Q: What is the target, and where does the binder sit?

A: It is an archaeal Fe/B12 periplasmic-binding domain-containing protein. The site is mostly loops, mixing aromatic and other nonpolar side chains with polar and acidic ones.

Q: The target sequence is: MSNVGHDFQPCWRGIIMRVVSLVPSLTETLFALGLTIKEVVGRTPWCIHPQDMVDHVMVVGGTKTPNLTKIRSLNPDLIVMDKEENPLPVYRELIDDGFTIFVSEVKSPSDVPQMLRELGKACGKAAAGDALAIICQDSLNNIKKSTKSAKTVPLIWHKPLMAVSPNKYPGAILSKVGFEVIDTNPQGNGYPEITFEEFIEHKIELILLTSEPHNFTDEEGKSIAEEIVTAGGLKPTVVHIDGEDLTWFGARTAPALARLAEFCHQTLDTMKHQYDV

The starting minibinder, 94 residues long, is: MKIYKLKDLTPKEKFLIKMENVLAEMSKKFNLNSEELKIGREFEFFLSKSDILSEEEITEEFRELLEKKLSKEIVEEIMEALENFDFEKDVGLE

Predicted starting complex, target first:
């Protein structure tokens, strides 16, 4: 006996899914897929979007140290995790308990359409997952890169200065929209510590100051530029950038691509006037 | 089934558990905005890069971070909640 297309009433015909999410961007994505506060039953305290939904969801501990006893008590049908965000020992404990776990591994915005399809299927929202994937793929296909370029370092930490590689999602989405993201230690872990001498050595023209994990101040950005000049380099352009658009992969990726592409064009256009000498 | 024991946790792990739960409660009590809540993620990152090993040092570093961004009243409420945190009652760890 085959099923027909109008059997798309999963909540009414089946068990209401009980989902625990240990990843802030995936919590946001679960609600975008159409799950309700009766279905998302657990979150981390860092799952802050969308606020009006997450305020109703029980906190089950953080991404690194979730409360396994509380998670077990919620009897989830699905636990949502990320390979980089959540520790392997947590995953092993939950698998040993017999839970079904969805694990994302998103290294670039190009991975997001498939992740959305797979997450949608895992949580009983396959049609919504496919729809979000199409929107995200369309956004990826419609990126119009500037003909201008700037060697770019996105900074995520101060003292020591740390950057992010184009092989990690934040660096990859910046590369996708048109920044030339430089990895000063391509043999490293994707989050290189960078010295002022290395900015000069790699001929860095643009520094992007992210808003998370460290929220850079204007004074910190000014100091970094001054230190590069003191070390003998040319003064780089230093601008602030929204850290959530860089890191919250999932349902946000499509609109983030649009915002970051516009930001990239504006930034590079401003730099062309500055460096046309 | 394996269950994490309190004795098997490092000082950093114990602090993160306390901080996460206390910040979740204080977020509701004081209606903290998204930037104020990100203090927790910033501190988690700080600890991952730190050689600090003692609970006393961790607690002082966290207070210093909170004082940069929150009112004295909210900081003291958070610090008192951390001091009074009961792993068994609040999160079921023995």
């Amino acid at each position: 006996m085959s099923n027909v297309g109008h059997d798309f009433q999963p909540c009414w015909r089946g068990i209401i899914m009980r989902v625990v999410s240990l990843v802030p961007s995936l919590t946001e994505t679960l609600f975008a897929l159409g799950l309700t506060i009766k279905e998302v039953v657990g979150r981390t305290p860092w799952c802050i979007h969308p606020q009006d939904m997450v305020d109703h969801v029980m906190v089950v501990g953080g991404t690194k140290t979730p409360n396994l006893t509380k998670i077990r008590s919620l009897n989830p049908d699905l636990i949502v995790m990320d390979k980089e965000e959540n520790p392997l020992p947590v995953y092993r404990e939950l698998i040993d308990d017999g839970f079904t776990i969805f694990v994302s591994e998103v290294k670039s915005p190009s991975d997001v359409p498939q992740m959305l399809r797979e997450l949608g299927k895992a949580c009983g929202k396959a049609a919504a997952g496919d729809a979000l994937a199409i929107i995200c793929q369309d956004s990826l296909n419609n990126i119009k890169k500037s003909t201008k370029s700037a060697k770019t370092v996105p900074l995520i930490w101060h003292k020591p200065l740390m950057a992010v590689s184009p092989n990690k999602y934040p660096g990859a989405i910046l590369s996708k929209v048109g920044f030339e993201v430089i990895d000063t230690n391509p043999q490293g872990n994707g989050y290189p510590e960078i010295t002022f001498e290395e900015f000069i050595e790699h001929k860095i023209e643009l520094i992007l100051l992210t808003s998370e994990p460290h929220n850079f101040t204007d004074e910190e950005g000014k100091s970094i530029a001054e230190e590069i000049v003191t070390a003998g380099g040319l003064k780089p352009t230093v601008v602030h950038i929204d850290g959530e658009d860089l890191t919250w992969f999932g349902a946000r990726t499509a609109p983030a691509l649009a915002r970051l592409a516009e930001f990239c064009h504006q930034t590079l256009d401003t730099m062309k006037h500055q460096y046309d000498v | 089934m394996k269950i994490y024991k309190l004795k098997d946790l490092t000082p950093k792990e114990k602090f993160l558990i306390k901080m996460e739960n206390v910040l979740a409660e204080m977020s509701k009590k004081f209606n903290l905005n998204s930037e104020e809540l990100k203090i927790g993620r910033e501190f988690e990152f700080f600890l991952s890069k730190s050689d600090i090993l003692s609970e006393e040092e961790i607690t002082e570093e966290f207070r210093e971070l909170l004082e940069k961004k929150l009112s004295k009243e909210i900081v003291e409420e958070i610090m008192e909640a951390l001091e009074n945190f009961d792993f068994e009652k609040d999160v079921g760890l023995e």

What kind of evidence is there?

A: Every structure and binding effect here is a computed prediction, with no measurement behind it.

Q: The first candidate is G40W+F46V. In the binder's second helix, Gly40 grazes target Trp46, and Phe46 rests against target Trp157. What happens?

A: It is expected to be a much weaker binder, and no reliable pose emerges. Tryptophan may crowd the interface, or valine may cover too little of target Trp157.

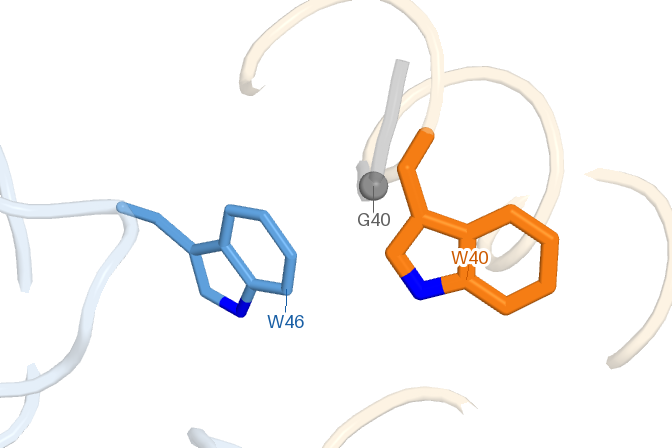
G40W beside target Trp46, with the old side chain gray, the new one orange and target residues blue. Here and below, any dashes link polar atoms that lie close in one sampled model; only those that persist from model to model count as bonds in the text.

Q: And R41K+K49I? Binder Arg41 lies against target Trp46 and forms a salt bridge with target Glu85, while binder Lys49 touches target Met162.

A: Predicted binding is about the same, so the starting design remains the current lead. Lysine keeps both of arginine's contacts, and isoleucine reaches target Trp157 as well as Met162, without evident benefit.

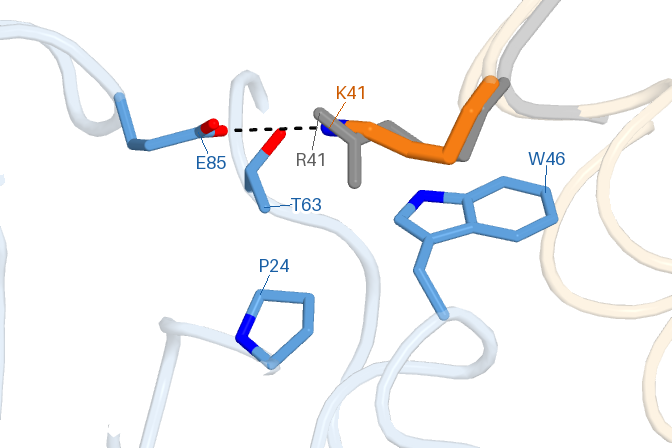
R41K with target Pro24, Trp46, Thr63 and Glu85.

Q: What about R41S alone, replacing that same partner of target Trp46 and Glu85?

A: A much weaker binder is expected, with no dependable pose. Serine is short and uncharged, so this version of the binder may rely on the longer side chain's packing or salt bridge.

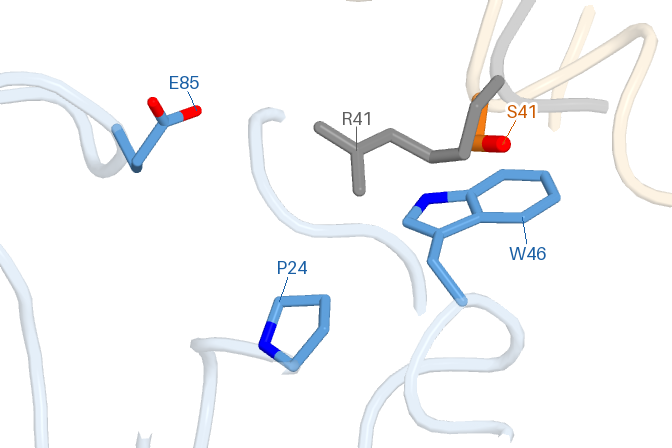
R41S with target Pro24, Trp46 and Glu85.

Q: Next is M1Q+E44P. The binder's Met1, in a loop, touches target Arg72 and Asp97; its Glu44, in the second helix, touches target Lys64.

A: This candidate is expected to bind far more weakly, and its placement is uncertain. Proline probably disrupts the middle of that helix, though M1Q may contribute.

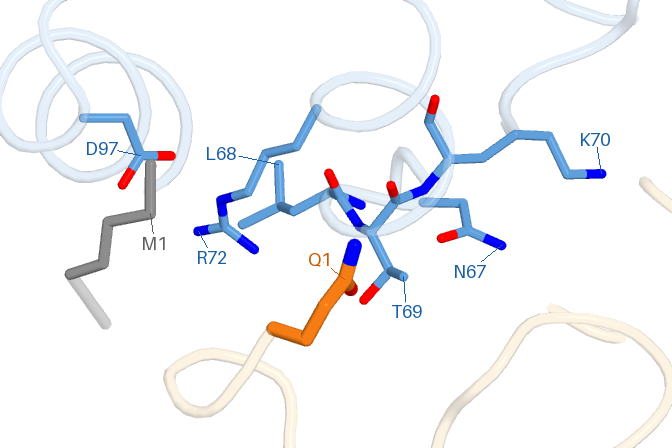
M1Q laid onto the earlier design's pose, near target residues including Arg72 and Asp97.

Q: How does I3Q+F45Y fare? Binder loop residue Ile3 skims target Thr69, Arg72 and Glu93. Binder Phe45, in the second helix, nestles against target Trp157, Met162 and Pro213.

A: It is expected to be a weaker binder. Binder Gln3 meets target Asn67 and Leu68, hydrogen bonding to the latter's backbone, but binder Tyr45 keeps only target Pro213. Its added hydroxyl may suit this nonpolar patch poorly.

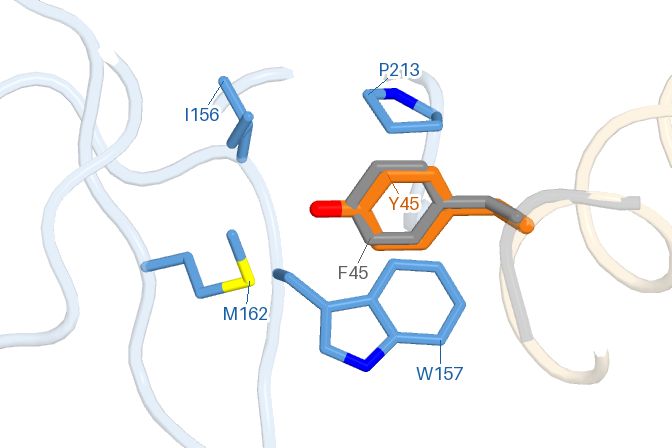
F45Y with target Ile156, Trp157, Met162 and Pro213.

Q: Y4L+F45N changes that phenylalanine again, along with binder Tyr4, a loop residue touching target Leu68. What follows?

A: The expectation is a much weaker binder, without a trustworthy pose. Small, polar asparagine plausibly cannot replace a ring against target Trp157 and Met162, although its effect is not separated from Y4L.

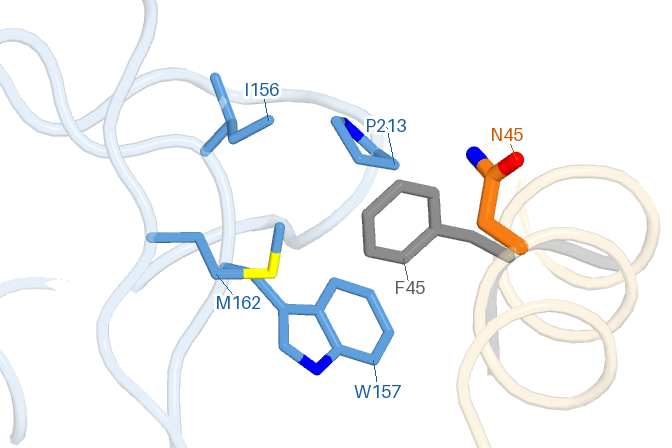
F45N laid onto the earlier design's pose, with target Ile156, Trp157, Met162 and Pro213.

Q: Consider A24I+K38S+F45K. Binder Ala24, in the first helix, touches target Val59. Binder Lys38 touches target Ile48 and pairs with target Glu212 and Glu244, and binder Phe45 covers the nonpolar patch.

A: Binding is predicted to be far weaker, with no clear pose. Lost salt bridges, a charge on the nonpolar patch and extra bulk at binder position 24 could each be responsible.

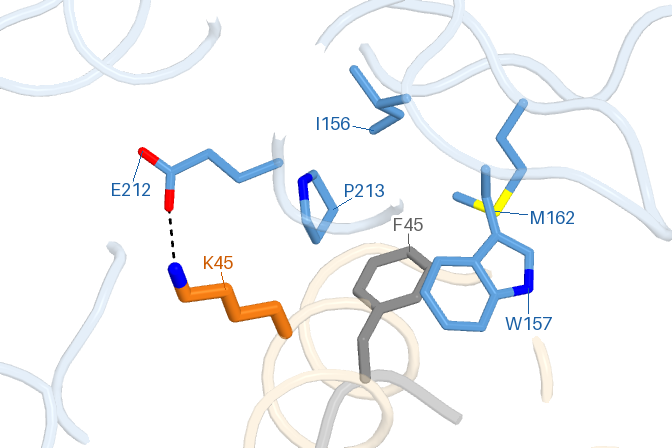
F45K with target Ile156, Trp157, Met162, Glu212 and Pro213.

Q: What of Y4D+N21D? Binder Tyr4 leans on target Leu68, and binder Asn21, in the first helix, just brushes target Lys70.

A: This is expected to be a stronger binder and becomes the current lead. Binder Asp4 has no lasting target contact, and Asp21 still only brushes target Lys70. The contacts do not explain the gain, though added negative charge may complement target Lys70 and Arg72.

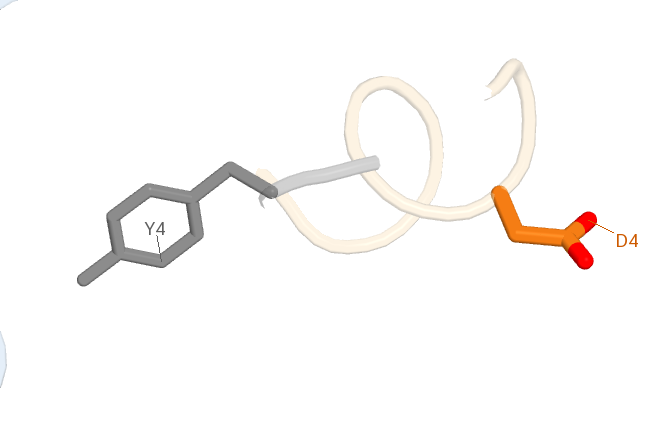
Y4D with the old binder laid onto the new pose, and no target residue close enough to draw.

Q: Then comes E42V. In the current lead's second helix, Glu42 lies against target Trp157, Pro213 and His214, hydrogen bonding to the histidine.

A: That substitution alone is expected to make a much weaker binder. No reliable pose remains, probably because valine lacks both glutamate's reach and its hydrogen-bonding group.

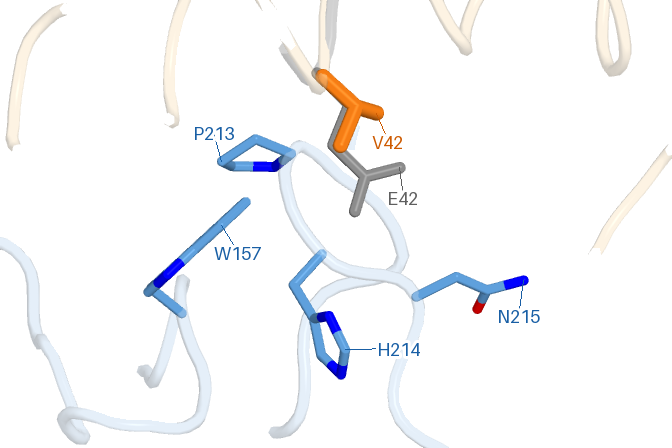
E42V with target Trp157, Pro213, His214 and Asn215.

Q: And E20P? Binder Glu20, in the first helix, touches target Pro45, Trp46 and Gly62, with hydrogen bonds to target Thr65 and the Gly62 backbone.

A: It is expected to be a much stronger binder and takes over as the current lead. Binder Pro20 gives up those hydrogen bonds but fits against target Pro45, Trp46, Gly61 and Gly62. Among other shifts, binder Leu16 gains a backbone hydrogen bond to target Thr65, and binder Arg41 a salt bridge to target Glu212. The compact ring may match these loops without the cost of burying a charge.

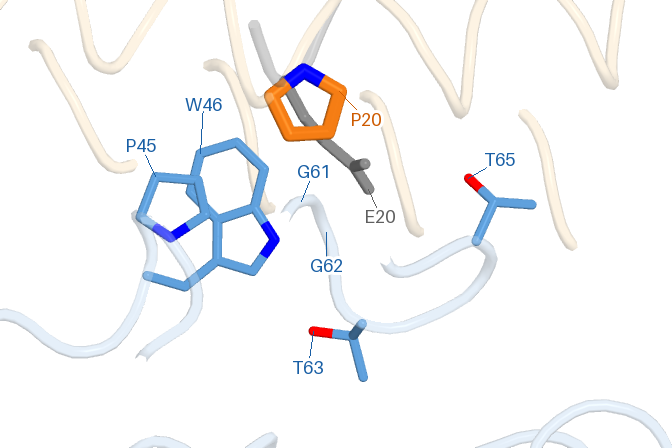
E20P with target Pro45, Trp46, Gly61, Gly62, Thr63 and Thr65.

Q: P20E+L37Y+R41K replaces that proline, plus binder Leu37, which skims target Pro45, Trp46 and Ile48, and binder Arg41, which meets target Trp46, Glu85 and Glu212. How does it compare?

A: A weaker binder is expected. Binder Tyr37 hydrogen bonds to target Glu212 and Trp248, and binder Glu20 regains its hydrogen bonds, but Lys41 makes no salt bridge. Binder Leu23 and Ala24 also lose their packing, suggesting that the first helix's fit outweighs added polar contacts.

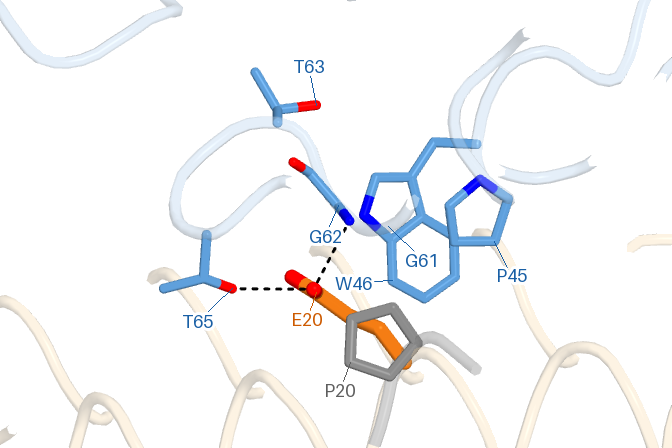
P20E with target Pro45, Trp46, Gly61, Gly62, Thr63 and Thr65.

Q: What about I17N+G40M+V91H? Binder Ile17 touches target Thr65 and hydrogen bonds to it through the backbone. Binder Gly40 grazes target Trp46, and binder Val91, in the fifth helix, has a backbone hydrogen bond to target Thr69.

A: This one is expected to bind much more weakly. Binder His91 keeps its bond, but Asn17 hardly reaches target Thr65. Binder Met40 now lies on target Trp46 while binder Pro20 loses that contact. As with G40W, bulk here may interfere, though neither candidate isolates it.

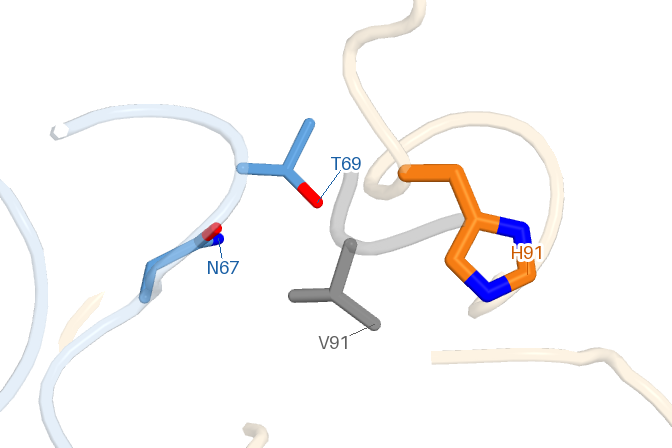
V91H with target Asn67 and Thr69.

Q: And S34K, where the binder's second helix lightly touches target Ile48?

A: Expected binding is essentially unchanged, and the current lead stays. Lysine reaches target Ile48 and His49, but these contacts seem to add little.

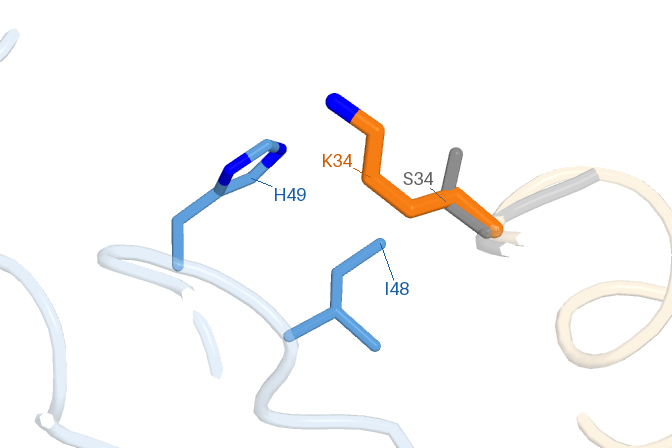
S34K with target Ile48 and His49.

Q: How about R41S+K49I+L53E? Binder Arg41 meets target Trp46, Glu85 and Glu212, binder Lys49 touches target Met162, and binder loop residue Leu53 has no steady partner on the target.

A: It is expected to be a stronger binder, and all three substitutions carry forward. Binder Ser41 loses the salt bridges but still touches target Trp46, as binder Leu37 now does. Binder Ile49 covers target Trp157 and Met162. Since R41S alone hurt the starting design, improved packing from Pro20 or Ile49 may make the binder's arginine dispensable. No single substitution can take the credit.

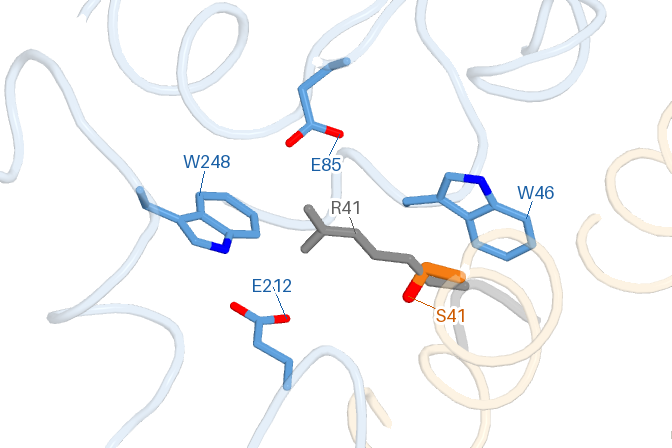
R41S with target Trp46, Glu85, Glu212 and Trp248.

Q: What does L37F+E44V do? Binder Leu37 and Glu44 both lie against target Trp46, and the glutamate hydrogen bonds to it and to the backbone of target Thr63.

A: The candidate is expected to be a far weaker binder. Binder Phe37 touches target Pro45, Trp46 and Ile48, while binder Val44 keeps its packing but loses the hydrogen bonds. The fifth helix's backbone bonds to target Asn67 and Thr69 also disappear. Those losses may explain the drop, or the larger ring may shift the binder.

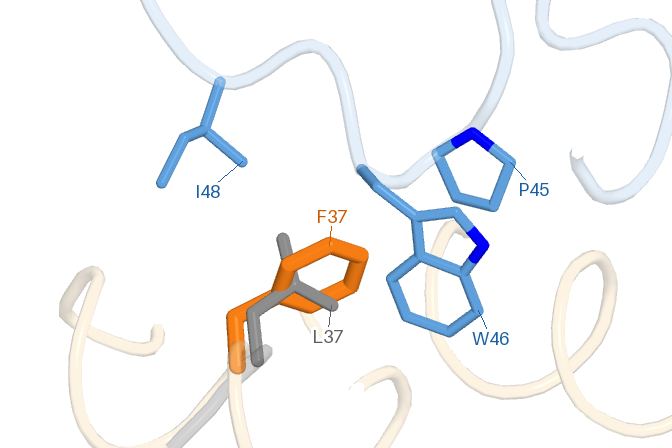
L37F with target Pro45, Trp46 and Ile48.

Q: Which design comes out best overall?

A: The one carrying Y4D+E20P+N21D+R41S+K49I+L53E. It is expected to be a much stronger binder than the start, and its interface is modelled with confidence.

Its sequence is: MKIDKLKDLTPKEKFLIKMPDVLAEMSKKFNLNSEELKIGSEFEFFLSISDIESEEEITEEFRELLEKKLSKEIVEEIMEALENFDFEKDVGLE

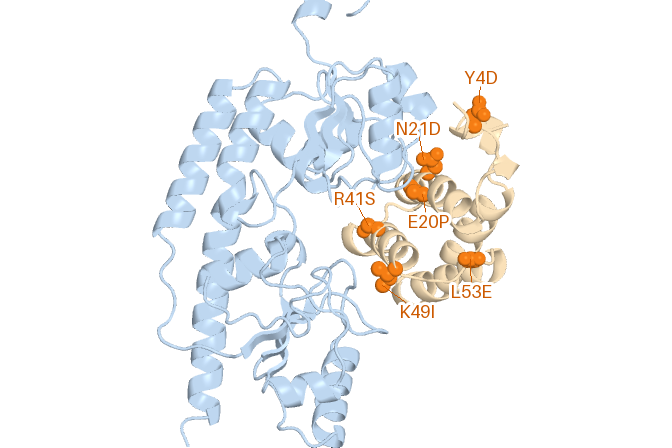
The whole final complex, with the target pale blue, the binder pale orange and side chains that differ from the start as orange spheres.

Q: So what does this target want from a binder?

A: The predictions favor close packing around target Trp46, supplied by binder Met19, Pro20, Leu23, Leu37, Ser41 and Glu44, with the clearest evidence for the compact proline. They also favor nonpolar cover for the target's Trp157 and Met162 patch, from binder Phe45, Phe46 and Ile49.

The preferred designs keep polar anchors too: binder Glu42 to target His214, binder Glu44 to target Trp46 and Thr63, and binder Lys38 to target Glu212 and Glu244. Backbone hydrogen bonds hold target Thr65, Asn67 and Thr69.

On the binder, the predictions argue against valine at 42 and, less certainly because the substitutions come in groups, against polar groups at 45, bulk at 40, and proline or valine at 44. Position 41 depends on context: serine appears acceptable only alongside other changes.